The starting design was a 78-residue helical minibinder that laid its second and third helices against a cyanobacterial Uma2 family endonuclease. All structures and outcomes described here came from computation rather than measurement.

Target sequence: MRWVTMTSAQRLTFEDYLNFDNGSDQRFELVDGELRELPPESELNDWIALALRDLFIQIIHRRLVRLHTCEVQVPVLKPGDPANRFPDVVVLRPEHLEQTKRRLTITFDALPPKLVVKVVSPGDRNRDRDYERKRQQYAARGISEYWLVDPQTRAIVVLQLERNGYIEVGRFQESEPIQSPELGSLTITANQIMATDRLDEDA

Starting binder sequence: MKEEIKNIDEFIKEVIEILKKTDLDSILIYTQLRAFAKAFIKSKNKELQIKFYSKQFLKQYGDEMLKAFELLVKKLEK

Co-folded model of the target and the binder:
């Protein structure tokens, strides 16, 4: 009896990945031709993303506001960069609805999403080089507006894509109405996004 | 096909060389122009792609980039 070792690792293209990943509930990033499984989202990040979605759908059609199951194809700028990302919130354009009927993936043959949001986790800014890679990839994808929602500082940072990358065009705290180049003056505030409406707070 | 993509990449590099005489970031511009070209070739609504990227490139980079973009669109339409 002989053991046969399968050692051939085929490097996947993004098209290969799309064709092999039918119906999976797992989220993967394609990194250097190999799939990397993403960990589950933290409860806090998921809760904040849901809170923001609930606020956004009051002013944006609900079909255009998507969460971390919306996949965005991004340029690979250097080795180790994923070819795809899952922002915590994605605001779509109406044109995206037809293209994503089968799979909620914004590929390169579509327009960039209107804006994307990242909920900042503890350590992201200090220990996660992926934070900076993500920022540069979104800039290269041509996403004109990028939000950083930071529960540690309780701030909403709005970044706008300029000629040398993203610049901070607003930082909003407490009851300050958020200003968005893409969405305009909002009634949405940092307090609303980060409010804790817990069922048993004060128990 | 592949030969069309190679010609497009060479044309984009020529456009970037012209833009290097300005204060534009050629790495970011190259990546965005290449992404546009790939999207445009596959798009079922090419007019939408032109309108969107014309507005974005004008806002992001100014008139010099818009001129370069218009040359790229002419190349891609052939």
């Amino acid at each position: 009896m002989r053991w046969v070792t399968m050692t051939s690792a085929q490097r996947l293209t993004f098209e290969d990945y799309l064709n092999f990943d039918n119906g999976s509930d797992q989220r993967f990033e394609l990194v250097d031709g190999e799939l990397r499984e993403l960990p589950p989202e933290s409860e806090l990040n998921d809760w904040i993303a849901l809170a923001l979605r609930d606020l956004f759908i009051q002013i944006i059609h609900r079909r255009l506001v998507r969460l971390h199951t919306c996949e965005v194809q991004v340029p690979v700028l250097k080795p180790g960069d994923p070819a795809n990302r899952f922002p915590d919130v994605v605001v779509l354009r109406p044109e995206h609805l037809e293209q994503t009927k089968r799979r909620l993936t914004i590929t390169f043959d579509a327009l960039p999403p209107k804006l994307v949001v990242k909920v900042v986790s503890p350590g992201d800014r200090n220990r996660d080089r992926d934070y900076e890679r993500k920022r540069q990839q979104y800039a290269a994808r041509g996403i004109s507006e990028y939000w950083l929602v930071d529960p540690q500082t309780r701030a909403i940072v709005v970044l706008q894509l300029e000629r040398n990358g993203y610049i901070e065009v607003g930082r909003f705290q407490e009851s300050e109405p958020i200003q968005s180049p893409e969405l305009g003056s909002l009634t949405i505030t940092a307090n609303q996004i980060m409010a804790t409406d817990r069922l048993d707070e004060d128990a | 096909m592949k030969e069309e993509i190679k010609n497009i990449d060479e044309f984009i590099k020529e456009v970037i060389e012209i833009l290097k005489k300005t204060d534009l970031d050629s790495i970011l511009i190259y990546t965005q122009l290449r992404a546009f070209a790939k999207a445009f070739i596959k798009s079922k609504n090419k007019e939408l792609q032109i309108k969107f990227y014309s507005k974005q490139f004008l806002k992001q980079y100014g008139d010099e980039m818009l001129k370069a973009f218009e040359l790229l669109v002419k190349k891609l339409e052939k």

The binder's helix 2 rested on target Pro75, Asp109, Ala139 and Ala140, with a salt bridge from its Lys42 to target Glu15. Helix 3 ran from target Arg93, Glu95, Leu111 and Pro112, past Gly142, to Leu161, Glu162 and Arg163. In what follows, substitutions are always in the binder, and the residues they contact belong to the target.

The first step, p.Leu28Phe, changed a helix 2 leucine that sat on Ala139 and Ala140. Predicted binding was weaker, and the variant could not be placed reliably on the target. Two alanines offer only a shallow surface, which may not have accommodated a rigid aromatic ring.

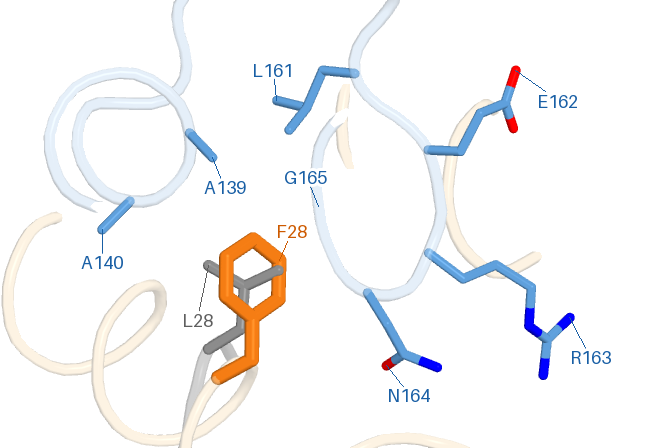
The p.Leu28Phe substitution near target Ala139, Ala140 and the Leu161 to Gly165 stretch, with the old side chain gray, the new one orange and target residues blue. These views use one predicted model apiece and draw its polar contacts as dashes; some don't hold up in repeat predictions, and the text doesn't count them.

In helix 3, p.Gln56His replaced a glutamine that lay against Gly142 and hydrogen-bonded to its backbone. The modelled interaction got weaker, leaving no trustworthy binding mode. Histidine can form hydrogen bonds too, but its shorter, stiffer side chain probably could not reach the backbone in the same way.

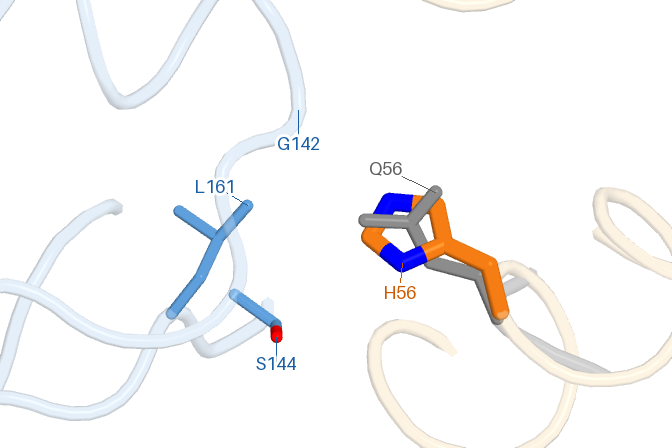
The p.Gln56His variant overlaid on the earlier pose, with target Gly142, Ser144 and Leu161.

Next came p.Leu24Gln, at a loop residue that leaned on Arg163. Predicted affinity fell, and the binder's position became uncertain. The stem of an arginine is a usable nonpolar surface, and a polar amide may have been a poorer partner for it.

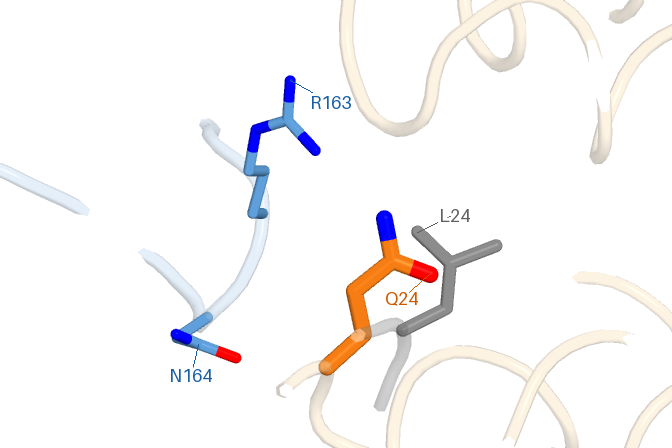
The p.Leu24Gln substitution beside target Arg163 and Asn164.

The p.Lys59Gln substitution removed a positive charge from a helix 3 position that only grazed Gln160. The variant was inferior by the score and had no dependable placement. So marginal a contact does not explain the result.

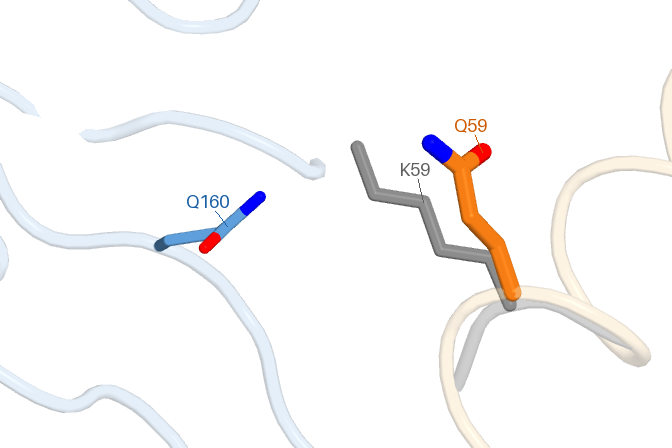
The p.Lys59Gln variant overlaid on the earlier pose, with target Gln160.

With p.Phe52Tyr, a hydroxyl was added to the helix 3 ring that nestled against Arg93, Leu111 and Pro112. Predicted binding was weaker, with no well-defined complex. The hydroxyl may have crowded this largely nonpolar patch, or been buried without a partner.

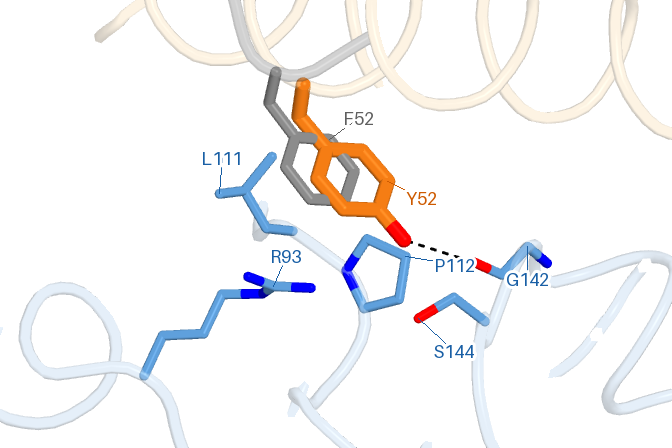
The p.Phe52Tyr substitution among target Arg93, Leu111, Pro112, Gly142 and Ser144.

Further along that helix, p.Gln60Ala shortened a residue that lay over Leu161 and Glu162 and hydrogen-bonded to the Glu162 backbone. The modelled interaction got weaker and the docking became unreliable. A methyl group presumably could replace neither the glutamine's reach nor its polar tip.

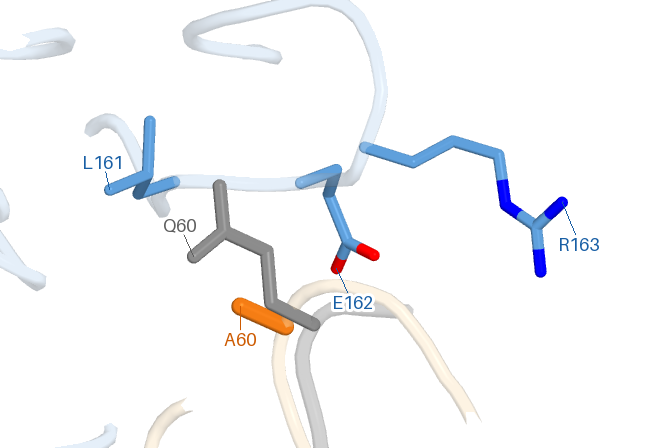
The p.Gln60Ala variant overlaid on the earlier pose, with target Leu161, Glu162 and Arg163.

The following step, p.Tyr53Gly, removed a helix 3 side chain that just brushed Pro112 and Arg141. Predicted affinity fell, and no convincing arrangement emerged. The lost contacts were light, so the cost may have lain partly within the binder, since glycine destabilizes helices and leaves a gap where a ring had been.

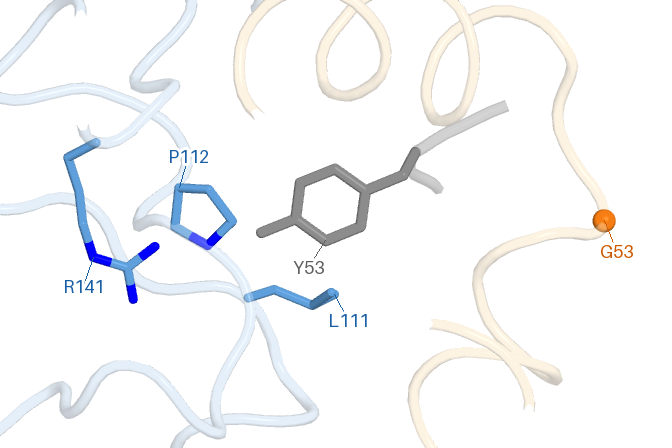
The p.Tyr53Gly variant overlaid on the earlier pose, with target Leu111, Pro112 and Arg141.

Back in the loop, p.Leu24Val offered a smaller, branched alternative to the leucine on Arg163. Predicted binding was essentially unchanged, and the starting design was retained. Valine still rested on Arg163. Taken with the glutamine variant, this suggested that nonpolar character mattered more here than exact size.

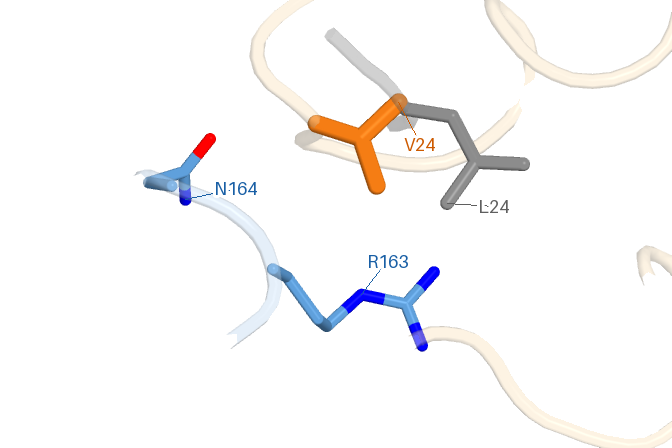
The p.Leu24Val substitution beside target Arg163 and Asn164.

At the beginning of helix 3, p.Gln49Ser shortened a glutamine in faint contact with Asp109, Ala110 and Leu111. This variant was inferior by the score, and its position on the target was unresolved. Serine was probably too short to reach that loop.

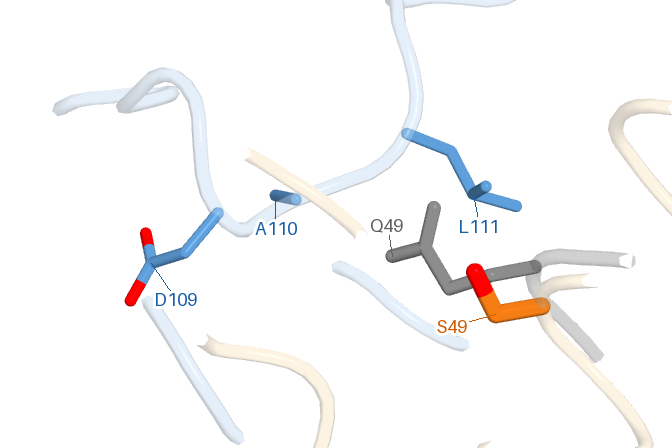
The p.Gln49Ser variant overlaid on the earlier pose, with target Asp109, Ala110 and Leu111.

The p.Phe52Leu substitution put an aliphatic side chain in place of the ring on Arg93, Leu111 and Pro112. The modelled interaction got weaker, again without a secure placement. Since tyrosine had also fared worse, the patch seemed to prefer a broad, flat ring with no polar group.

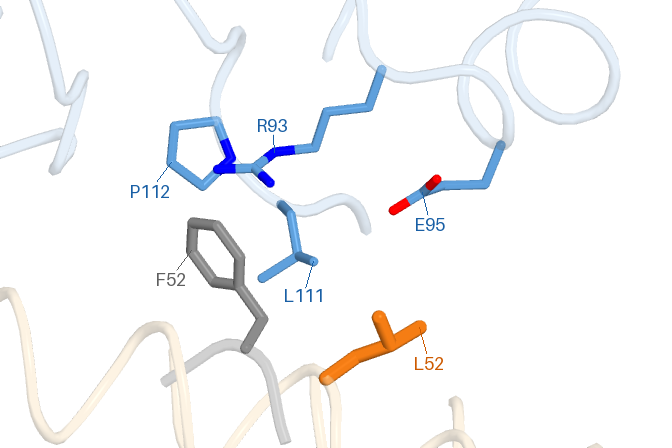
The p.Phe52Leu substitution among target Arg93, Glu95, Leu111 and Pro112.

Then p.Leu28Val shortened the leucine covering Ala139 and Ala140. Predicted affinity fell, and the complex was poorly determined. Valine has less reach and is less comfortable in a helix. With phenylalanine also disfavored, leucine's particular shape appeared to matter.

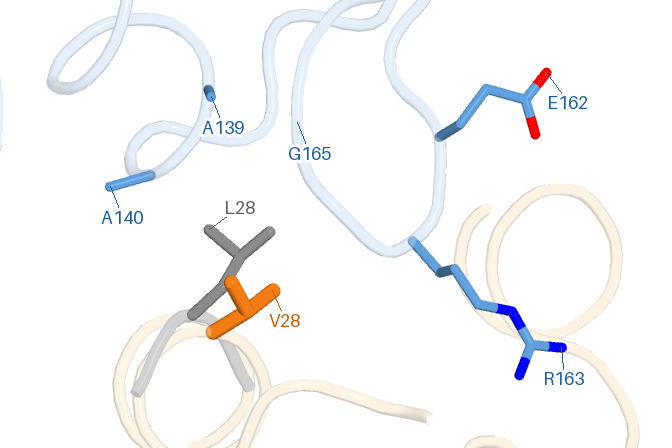
The p.Leu28Val variant overlaid on the earlier pose, with target Ala139, Ala140, Glu162, Arg163 and Gly165.

One turn along helix 2, p.Thr31Ser took a methyl group off the threonine that touched Pro75 and Ala140. Predicted binding was stronger, and this became the best design so far, carrying Ser31 into the subsequent steps. The serine kept Ala140 but lost Pro75. Elsewhere, binder Leu28 gained a contact with Asn164, Lys38 met Phe108, and Tyr53 formed a hydrogen bond to Arg141. Removing the methyl probably let the helices settle more favorably, so that the benefit appeared away from the substituted residue.

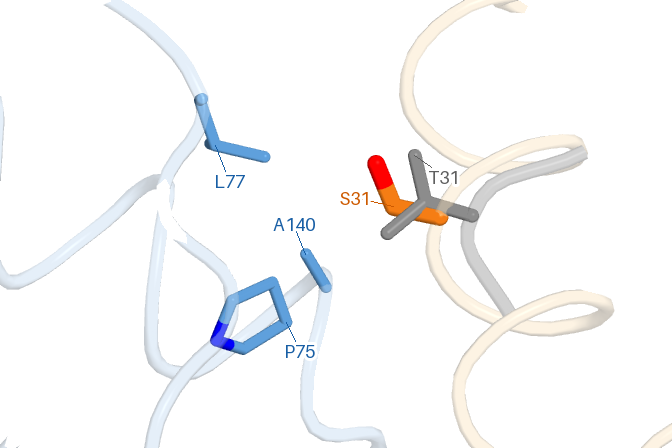
The p.Thr31Ser substitution near target Pro75, Leu77 and Ala140.

On that background, p.Ser31Leu exchanged the serine resting on Ala140 for a larger, nonpolar residue. The variant was inferior by the score to the best design so far and could not be docked with confidence. The preference for serine over both threonine and leucine suggested a tight space, where bulk held the helix away from the target.

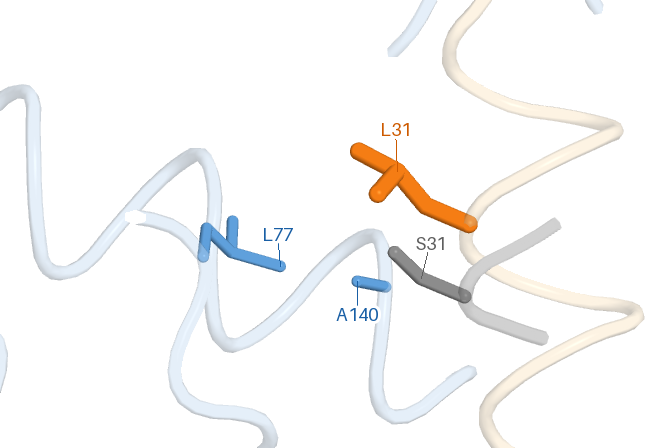
The p.Ser31Leu substitution near target Leu77 and Ala140.

Also in helix 2, p.Ala39Glu replaced an alanine that sat against Asp109. Predicted affinity fell sharply, and no credible binding mode remained. The glutamate would have brought both bulk and negative charge up to an aspartate, so crowding and repulsion were both plausible causes.

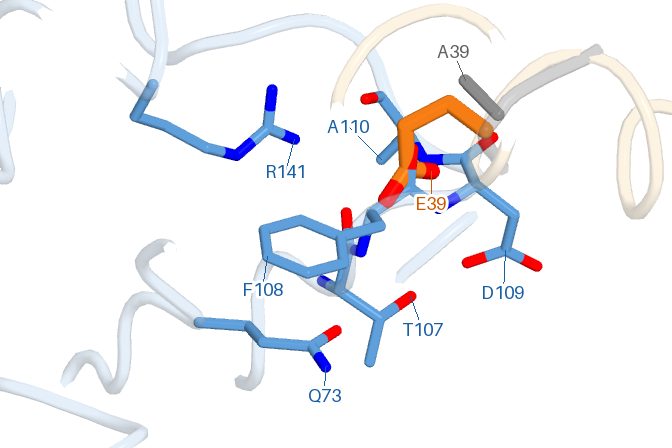
The p.Ala39Glu variant overlaid on the earlier pose, with target Gln73, Thr107 to Ala110 and Arg141.

The p.Leu28Ala substitution trimmed the leucine that by now touched Asn164 as well as Ala139 and Ala140. The modelled interaction got much weaker, with no reliable placement. Alanine suits helices well, so lost nonpolar packing was the likelier cause. Larger and smaller replacements alike had now fallen short of leucine.

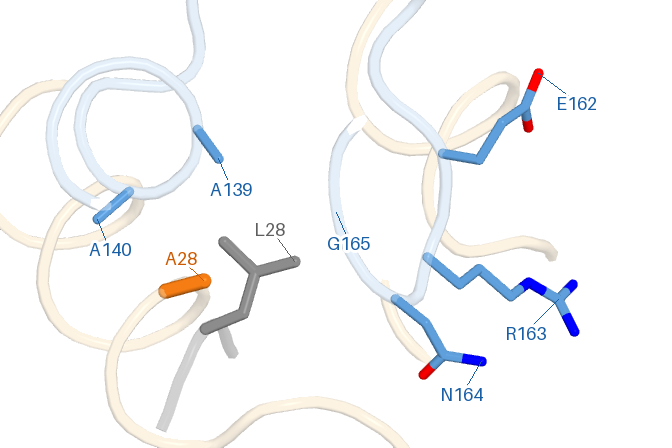
The p.Leu28Ala substitution near target Ala139, Ala140 and the Glu162 to Gly165 loop.

In helix 3, p.Gln49Tyr replaced a glutamine that, in the best design so far, hydrogen-bonded to the Asp109 backbone. Predicted affinity rose greatly, and the substitution was kept. Tyrosine preserved that backbone bond, added a hydrogen bond to Gln99, and lay against Ala110 and Leu111. Elsewhere, binder Asp23 formed a salt bridge with Arg163, Ser31 regained Pro75, and Gln32 traded its packing on Ala140 for a hydrogen bond to the Ala139 backbone. A long side chain with a nonpolar face and a polar tip apparently filled a space that glutamine only partly occupied, consistent with the earlier result for serine.

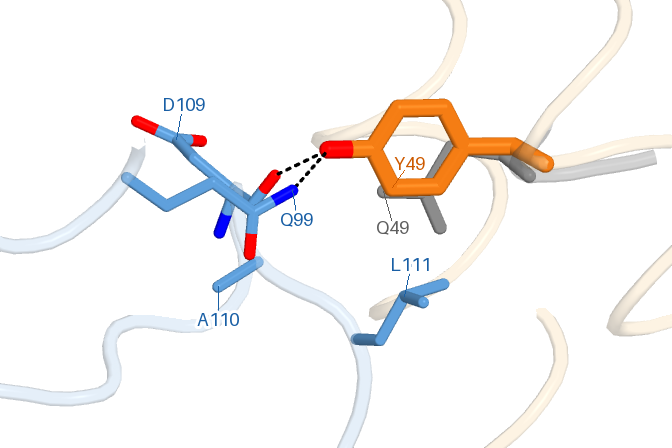
The p.Gln49Tyr substitution among target Gln99, Asp109, Ala110 and Leu111.

The best design overall was therefore p.Thr31Ser/p.Gln49Tyr. It was far superior to the start by the score, and its interface was predicted with confidence.

Final binder sequence: MKEEIKNIDEFIKEVIEILKKTDLDSILIYSQLRAFAKAFIKSKNKELYIKFYSKQFLKQYGDEMLKAFELLVKKLEK

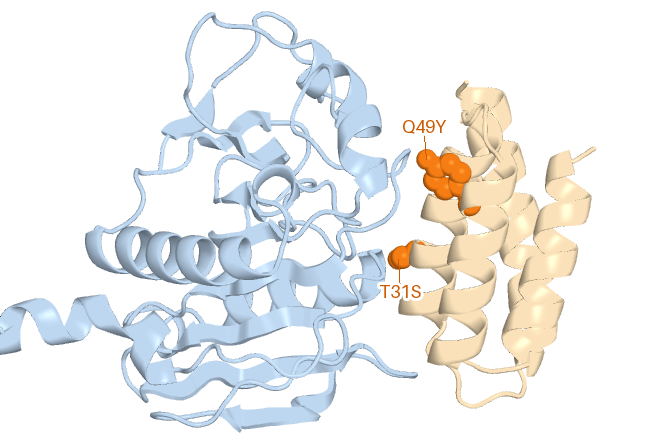
The whole final complex, with the target pale blue, the binder pale orange and the side chains that differ from the start shown as orange spheres.

Against this target, the predictions favored a closely fitted helix 2. That meant leucine at binder position 28 over target Ala139, Ala140 and Asn164, a small serine at 31 by Pro75 and Ala140, and alanine rather than glutamate at 39, facing Asp109. In the final model, binder Lys42 supplied a complementary charge to that aspartate and Asp23 did the same for Arg163, although neither was varied. Loop position 24 tolerated either leucine or valine.

On helix 3, the predictions favored aromatic residues around target Leu111 and Pro112: tyrosine at 49, bonding to Gln99 and the Asp109 backbone, phenylalanine at 52, and tyrosine at 53, bonding to Arg141. Further along they favored glutamine at 56, which ended up bonded to Ser144, and at 60, which held the Glu162 backbone. Lysine was preferred to glutamine at 59, for reasons that remained unclear. They argued against bulk at 31, an acidic side chain at 39, a polar one at 24, any of the tested replacements for Leu28 or Phe52, and cutting back the side chains at 49, 53 or 60.